The target is a stress protein from Staphylococcaceae: MKIKLLSATILSTTLLLTACGGNEGKNDAQTEQKQKEVTIDTLIKSFDDKGLSVKDVKKMSHEDFGPAPMKSKEAKQFVVEKDMNARLFYYDNENDLKEMKKYYDQLGKESAMLFSHTYAKGKFLIQANGSIDEKVFKKYTDVMDKEIK

The starting design was an 87-residue helical minibinder: SEESREYTRKIVEDILKKLGIKPEEIPEVIEKMKEKPEEYADAIGALKFLKRLLEEEDAGELAAAARQRLDGMNIKKLKKFVEEVMQ

Modelled complex:
Amino acid sequence: MKIKLLSATILSTTLLLTACGGNEGKNDAQTEQKQKEVTIDTLIKSFDDKGLSVKDVKKMSHEDFGPAPMKSKEAKQFVVEKDMNARLFYYDNENDLKEMKKYYDQLGKESAMLFSHTYAKGKFLIQANGSIDEKVFKKYTDVMDKEIK
Amino acid sequence: SEESREYTRKIVEDILKKLGIKPEEIPEVIEKMKEKPEEYADAIGALKFLKRLLEEEDAGELAAAARQRLDGMNIKKLKKFVEEVMQ
């Protein structure tokens, strides 16, 4: 049985559910503990819940950086629009986050073709293809603002 | 270091391969693009940046960021411009 997601429905589904109350409370507590921690996966779920595109989610690895170091603890890439990706990074070290953001921002100063939308909140960095509309990008950063303390 | 420069070069060469040009061809492509600077200004900037990366020592992360950014639509657009001037 998976737990997911059907909590409100669970409240209503058990016409014979007198004994299930205890288990339901236990499941709710575990779900709440997980939702207290903000991760790349919970942010992507929040994007999806708001109707934002997060297609083809792929875990990034050292190979995505070639021989260059991958300094983030975790990163995932997803499609926002055809041929336009975004990348969400989590860093243990905020200086490494700032350095990566600086690299993306520096590229945009070299050429408009190299411009990225970037946003940092807490230990998370999002980078999105610069051809994505600024108003579309803001919807993602608004979710990040709400979820990341 | 020589190792760091090699990392940067490999990444830049991967980008250039997608554009259908060799590193030594970058100056020629730029000069041809300068014949219509209003049309190619952004492409010239990108190519000049890639050329500078070939001479940098500790630019591997920056080069990786550039490769990631030049995915999808932007690599296709840059390739089209290169093809237009090199025909």

The site on the target combined a hydrophobic patch (Tyr103, Tyr104, Leu107, Met113 and Leu114), a stretch around Phe65 and Pro67, and polar strand residues including Asn85, Arg87 and Asn129. The binder laid its fourth helix across it, flanked by its first, third and fifth. All structures and binding effects here were computed, not measured. Edited residues always belong to the binder, and the partners they touch belong to the target.

The first variant was Arg69Lys. In the binder's fourth helix, Arg69 had packed against Leu114, Phe115 and Asn129 and hydrogen-bonded to the Phe115 backbone. Predicted affinity was far lower than for the running best, then the starting design. The lysine lay against Tyr104, Leu107 and Leu114 and hydrogen-bonded to Ser116 and nearby backbone. Its concentrated charge may have been harder to bury there than arginine's diffuse one.

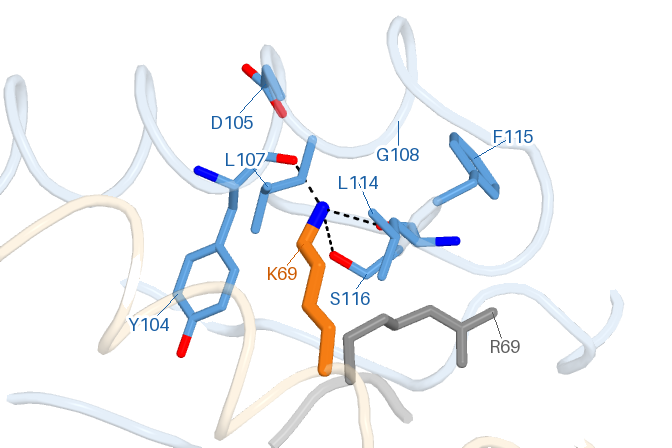
Arg69Lys near the target's Tyr104, Leu114 and Ser116, with the old side chain gray, the new one orange and target residues blue. Each close-up shows one of several predicted models, with close polar atoms joined by dashes; some don't hold up in repeat predictions, and the text doesn't count them.

Leu62Ser changed a fourth-helix residue that rested on Tyr103, Gln106 and Leu107. Taken alone, this variant was predicted to bind far less tightly than the running best. No reliable binding arrangement emerged, probably because a small polar serine could not cover that hydrophobic surface.

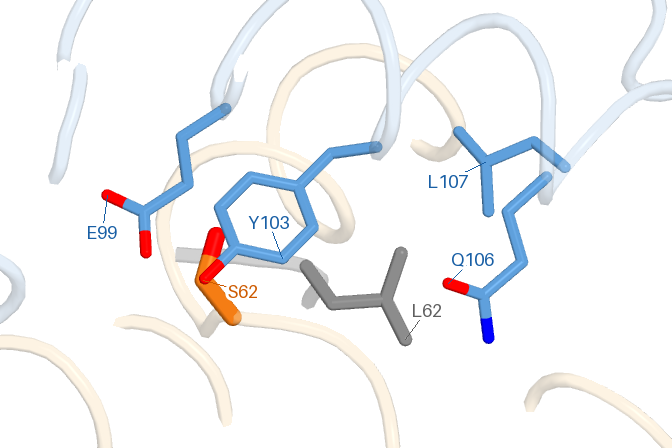
Leu62Ser laid onto the earlier pose, beside the target's Tyr103, Gln106 and Leu107.

Asp42Glu, Arg69Lys, Leu70Gln and Lys77Asp came together. Besides the Arg69 contacts, they involved Asp42's backbone bond to Ser111, the packing of Asp42 and Lys77 on Met113, and that of Leu70 on Leu114. Computed affinity fell far below the running best's. The binder found no convincing placement, and the lysine, already costly alone, might have been reason enough.

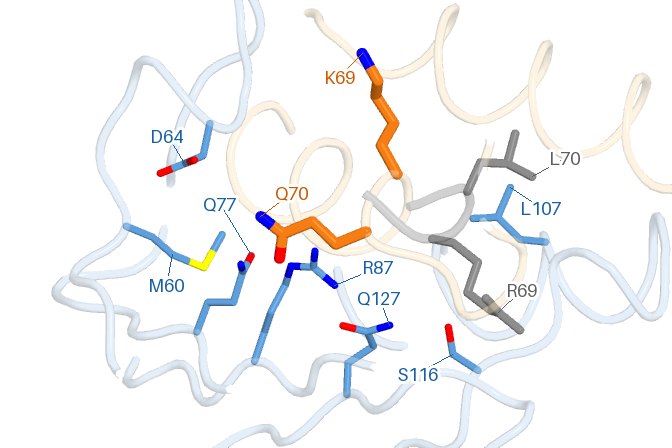
Arg69Lys and Leu70Gln laid onto the earlier pose, with the target's Leu107, Ser116 and Gln127.

Next were Ala65Leu, Asp71Ser, Gly72His and Leu78Phe. Ala65 had sat on Tyr104 and Leu78 on Met113. In a binder loop, Asp71 had hydrogen-bonded to Asn85 and formed a salt bridge with Arg87, while Gly72 grazed Asp83. This binder was expected to engage the target far less tightly than the running best. Its position was uncertain. Crowding at Tyr104 and loss of the salt bridge were both plausible causes.

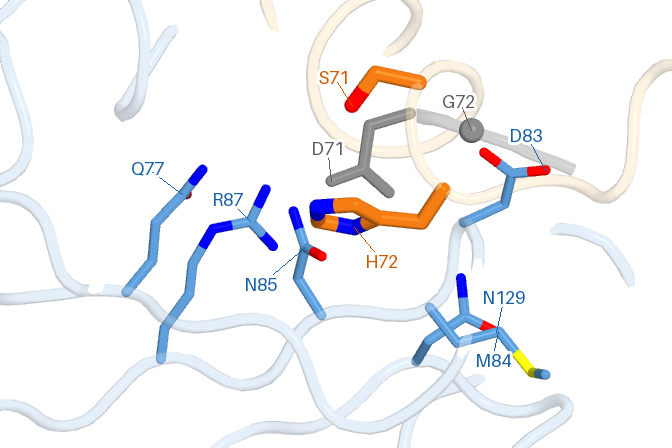
Gly72His and Asp71Ser, with the target's Asp83, Asn85 and Arg87.

Arg69Asn again replaced the arginine lying against Leu114, Phe115 and Asn129. In the model, it improved binding, and it became the running best. The asparagine packed on Tyr104, Leu107 and Ser116 and hydrogen-bonded to Ser116, Gln127 and the backbones of Tyr104 and Leu114. The binder's Ala65 also gained contact with Tyr103. Lysine had found many of the same partners, so the advantage probably came from being shorter and uncharged.

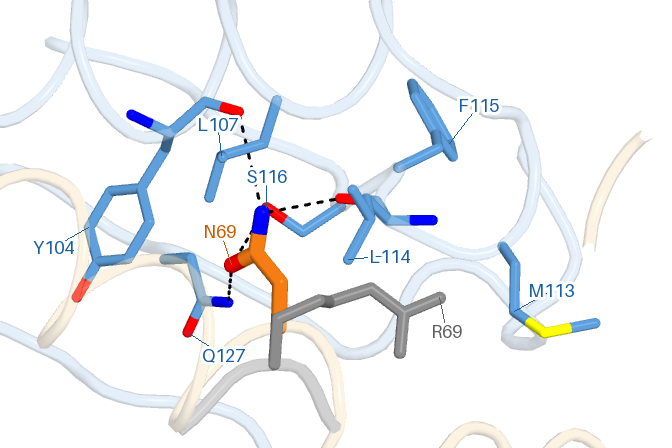
Arg69Asn among the target's Tyr104, Leu107, Ser116 and Gln127.

Ala66Lys, Leu70Tyr and Leu78Val altered residues that touched Leu107, Leu114 and Met113, respectively. Per the model, they severely impaired recognition of the target. No dependable complex formed. Lysine and tyrosine may have overfilled the hydrophobic patch, though the edits were not tested separately.

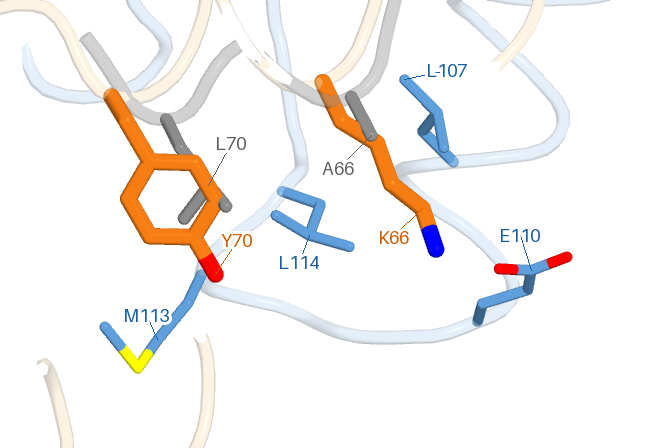
Leu70Tyr and Ala66Lys, facing the target's Leu107, Met113 and Leu114.

Ser1Gly, Tyr7Met and Leu78Phe followed. Ser1 had no lasting contact, and Leu78, in the fifth helix, touched Met113. Tyr7, in the first, lay on Gly66, Pro67 and Ala68 and hydrogen-bonded to the Phe65 backbone. Predicted affinity was higher than the running best's, and all three edits were carried forward. Met7 kept Pro67 and Ala68 without the hydrogen bond, Phe78 stayed on Met113, and the binder's Ala46 and Leu70 now reached Met113 too. Fuller packing around that methionine may explain the gain, but no single edit could be credited.

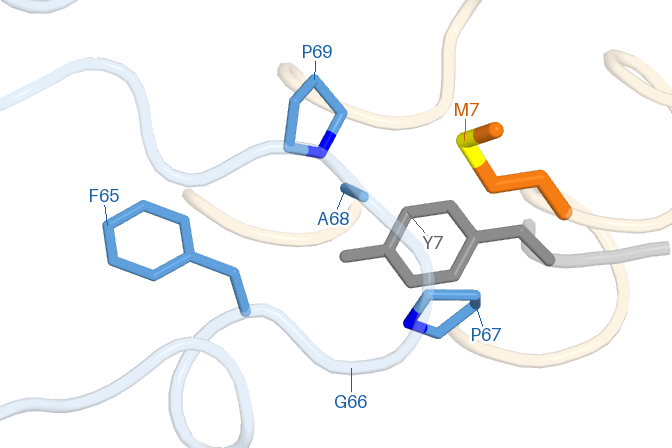
Tyr7Met beside the target's Phe65, Gly66, Pro67 and Ala68.

Glu61Trp replaced a fourth-helix glutamate that packed on Pro69, Lys71 and Tyr103 and made a salt bridge with Lys71, though it also sat near the like-charged Glu99. By prediction, this variant bound less tightly than the running best. Tryptophan kept the packing and added Met70 and Met100, but the extra surface apparently did not repay the lost salt bridge.

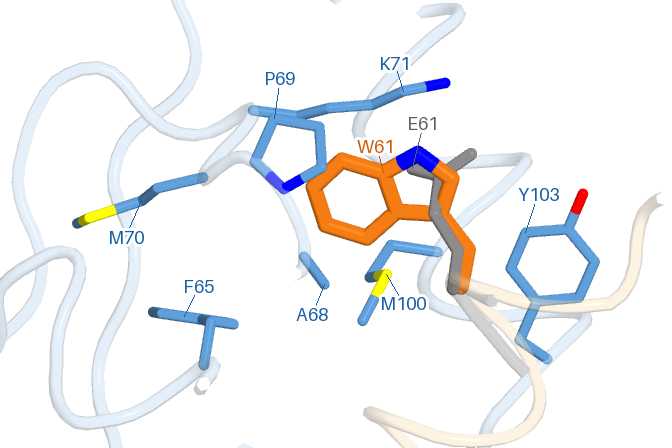
Glu61Trp among the target's Pro69, Met70, Lys71, Met100 and Tyr103.

The next variant combined Gly60Glu, Asn69Ala, Met73Ile and Met86Gln. Gly60 had only brushed Ala68, and Asn69 had hydrogen-bonded to Ser116, Gln127 and the Leu114 backbone. Met73 had packed on Asp83 and Met84, while Met86 had no regular partner. Computed affinity increased, making this the running best. Glu60 packed on Ala68, Ile73 kept Met84 and a backbone bond to Asp83, and the binder's Asn74 hydrogen-bonded to Asn129. Ala69 made only glancing contacts, so the asparagine's hydrogen bonds seemed dispensable here. Which edit helped remained unclear.

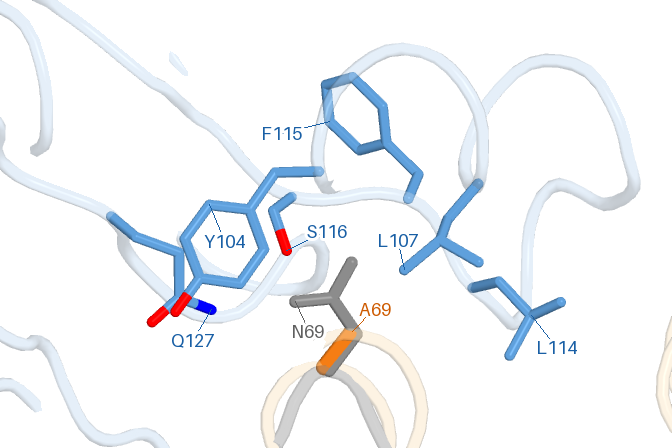
Asn69Ala, with the target's Tyr104, Leu114, Ser116 and Gln127.

Ile11Val, Leu62Glu and Asp71Leu changed the isoleucine on Pro67, the leucine on Tyr103 and Leu107, and the aspartate bonded to Asn85, Arg87 and Asn129. This binder was modelled to engage the target far less tightly than the running best. It shifted on the surface: Val11 lost Pro67, Glu62 kept only Tyr103, and Leu71 moved to Phe65. A charge on the hydrophobic patch and a hydrophobic group in place of polar bonds were both likely mismatches.

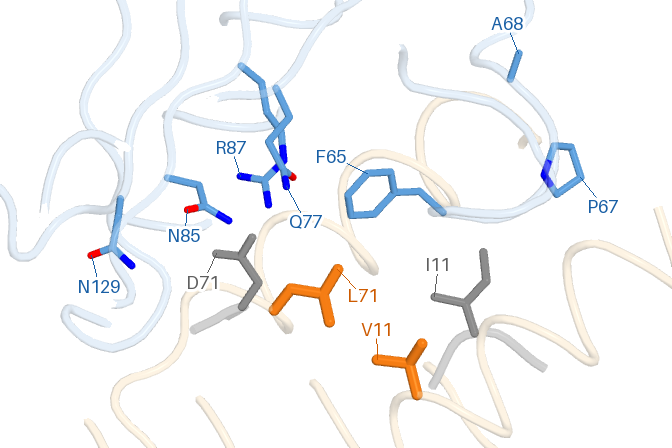
Asp71Leu and Ile11Val, with the target's Phe65, Pro67, Asn85 and Arg87.

Phe49Leu, Glu60Phe, Gln68Asp and Phe81Trp came next. Phe49 had covered Leu107, Glu110 and Leu114, Glu60 touched Ala68, and Phe81 touched Met113. Gln68 had hydrogen-bonded to Arg87, Tyr104 and the Asp64 backbone. Together the edits impaired predicted binding. Leu49 and Trp81 kept their partners, while Phe60 only skimmed Met70. Asp68 gained a salt bridge with Arg87 but no longer bonded to Asp64. That loss, and looser packing by the binder's Glu61 and Ala64, may have outweighed the new charge pair.

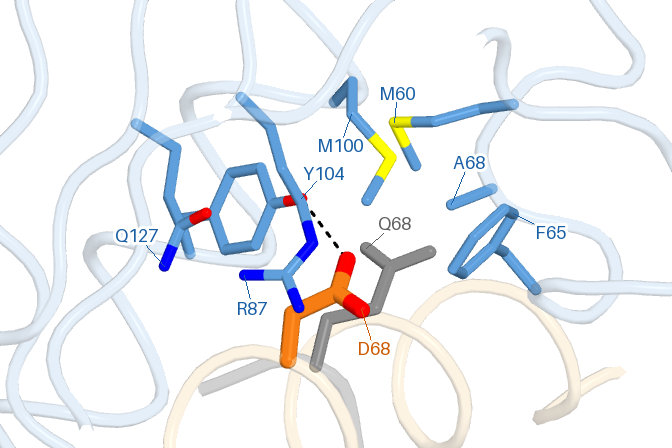
Gln68Asp near the target's Phe65, Arg87 and Tyr104.

Another variant carried Asp42Arg, Ala43Ser, Leu62Lys and Ala69Ser. In the third helix, Asp42 had contacted Ser111, Ala112 and Met113, and Ala43 just reached Met113. Leu62 lay on Tyr103 and Leu107, with Ala69 loosely placed near Leu114 and Ser116. Per the model, recognition of the target suffered badly. No credible arrangement was found. Losing Leu62 was a likely contributor, given the serine result at that position.

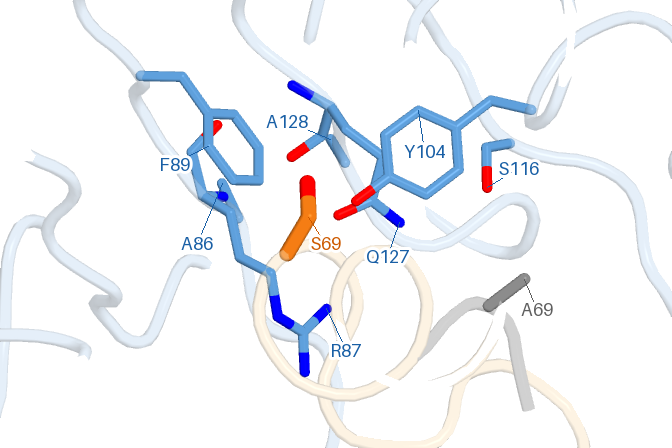
Ala69Ser laid onto the earlier pose, near the target's Tyr104, Ser116 and Gln127.

Met7Glu, Glu61Lys, Leu70Ala and Phe81Ile involved the contact with Pro67, the salt bridge to Lys71, and the packing of Leu70 and Phe81 around Met113. Predicted affinity was far lower than the running best's. The binding position was unresolved, perhaps because a positive charge now faced Lys71 while the hydrophobic contacts were thinned.

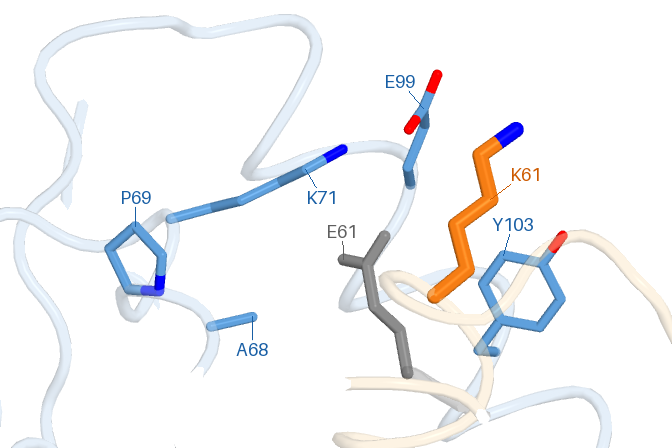
Glu61Lys beside the target's Lys71, Glu99 and Tyr103.

Leu62Ile, Arg67Thr and Gln68Glu all fell in the fourth helix. Leu62 had spanned Tyr103 and Leu107, Arg67 had hydrogen-bonded to the Glu63 and Asp64 backbones, and Gln68 had linked Asp64, Arg87 and Tyr104. The variant was expected to bind far less tightly than the running best. Ile62 kept only Tyr103, Thr67 grazed Phe65, and Glu68 packed on Phe65 and Met100 without its old hydrogen bonds. Neither new polar residue seemed able to hold the target's backbone.

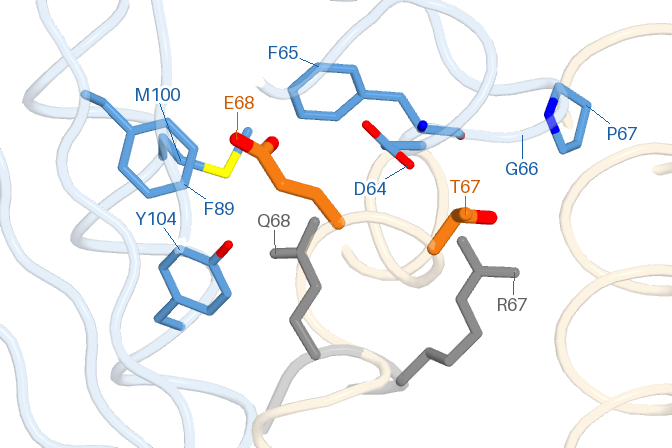
Gln68Glu and Arg67Thr, with the old binder laid onto the new pose, near the target's Asp64, Phe65 and Met100.

Arg9Lys, Glu61Asp, Leu62Ala and Phe78Leu were tried together. Arg9 had no steady partner, Glu61 paired with Lys71, Leu62 covered Tyr103 and Leu107, and Phe78 touched Met113. Computed affinity dropped sharply from the running best. Leu78 still met Met113, but Asp61 hardly reached Lys71 and Ala62 lost Leu107. Reach probably mattered at positions 61 and 62, since keeping their chemical character did not keep their contacts.

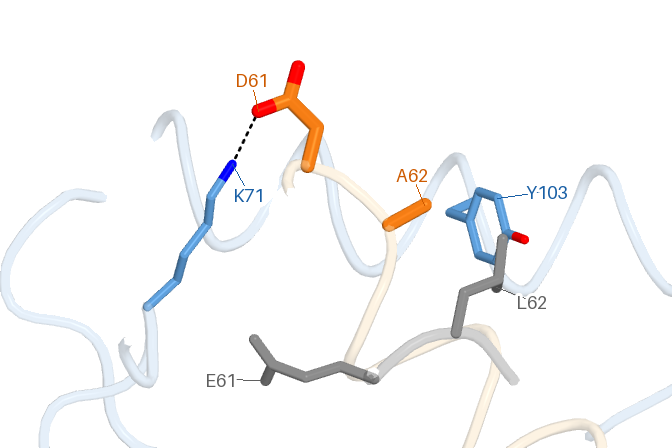
Glu61Asp and Leu62Ala, with the old binder laid onto the new pose, beside the target's Lys71 and Tyr103.

Asp42Asn, Ala66Arg, Gly72Leu and Phe78Leu replaced Asp42 beside Ser111, Ala66 against Leu107, Gly72 near Asp83 and Phe78 on Met113. This binder was predicted to engage the target far less tightly than the running best. It had no well-defined placement. As with lysine earlier, a long charged residue at position 66 may not have fitted against Leu107.

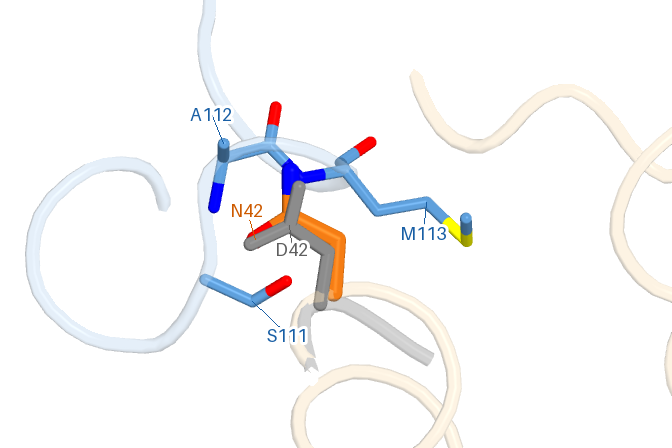
Asp42Asn laid onto the earlier pose, beside the target's Ser111, Ala112 and Met113.

Glu61Arg, Ala65Gln and Lys76Asn changed the glutamate paired with Lys71, the alanine on Tyr104 and the fifth-helix lysine paired with Asp83. In the model, they greatly impaired binding. Arg61 and Asn76 found no lasting partners, and Gln65 packed on Tyr103 instead. Losing the salt bridges probably contributed.

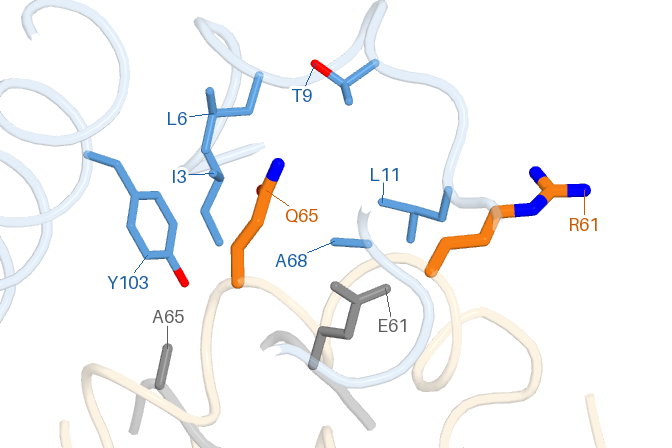
Glu61Arg and Ala65Gln, with the old binder laid onto the new pose, and the target's Ala68 and Tyr103.

The best design overall was the one made by Gly60Glu, Asn69Ala, Met73Ile and Met86Gln, which also inherited Ser1Gly, Tyr7Met and Leu78Phe. Its interface was confidently modelled, and it was predicted to bind far better than the start.

Its sequence was: GEESREMTRKIVEDILKKLGIKPEEIPEVIEKMKEKPEEYADAIGALKFLKRLLEEEDAEELAAAARQALDGINIKKFKKFVEEVQQ

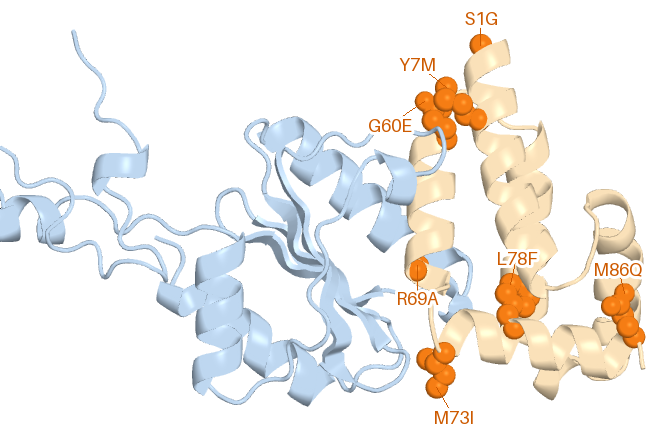
The final complex, with the target pale blue, the binder pale orange and side chains that differ from the start as orange spheres.

For this target, the predictions favor hydrophobic cover over the central patch. The binder's Leu62 spanned the target's Tyr103 and Leu107, and every variant replacing it fared far worse. Ala46, Phe49, Leu70, Phe78 and Phe81 supplied the binder's packing around the target's Met113 and Leu114, with Met7 and Ile11 on its Pro67. Small residues appear preferable at binder positions 65 and 66, although these were only changed alongside others. Position 69 did well with asparagine or, among other edits, alanine.

Around that core, the predictions favor polar side chains with the reach to meet their partners: the binder's Glu61 for the target's Lys71, Asp71 for Asn85 and Arg87, Lys76 for Asp83, and Arg67 and Gln68 for the backbone around Asp64. They argue against lysine at binder position 69, polar or charged residues at 62, bulk at 65 and 66, and trading the salt bridge at 61 for more packing.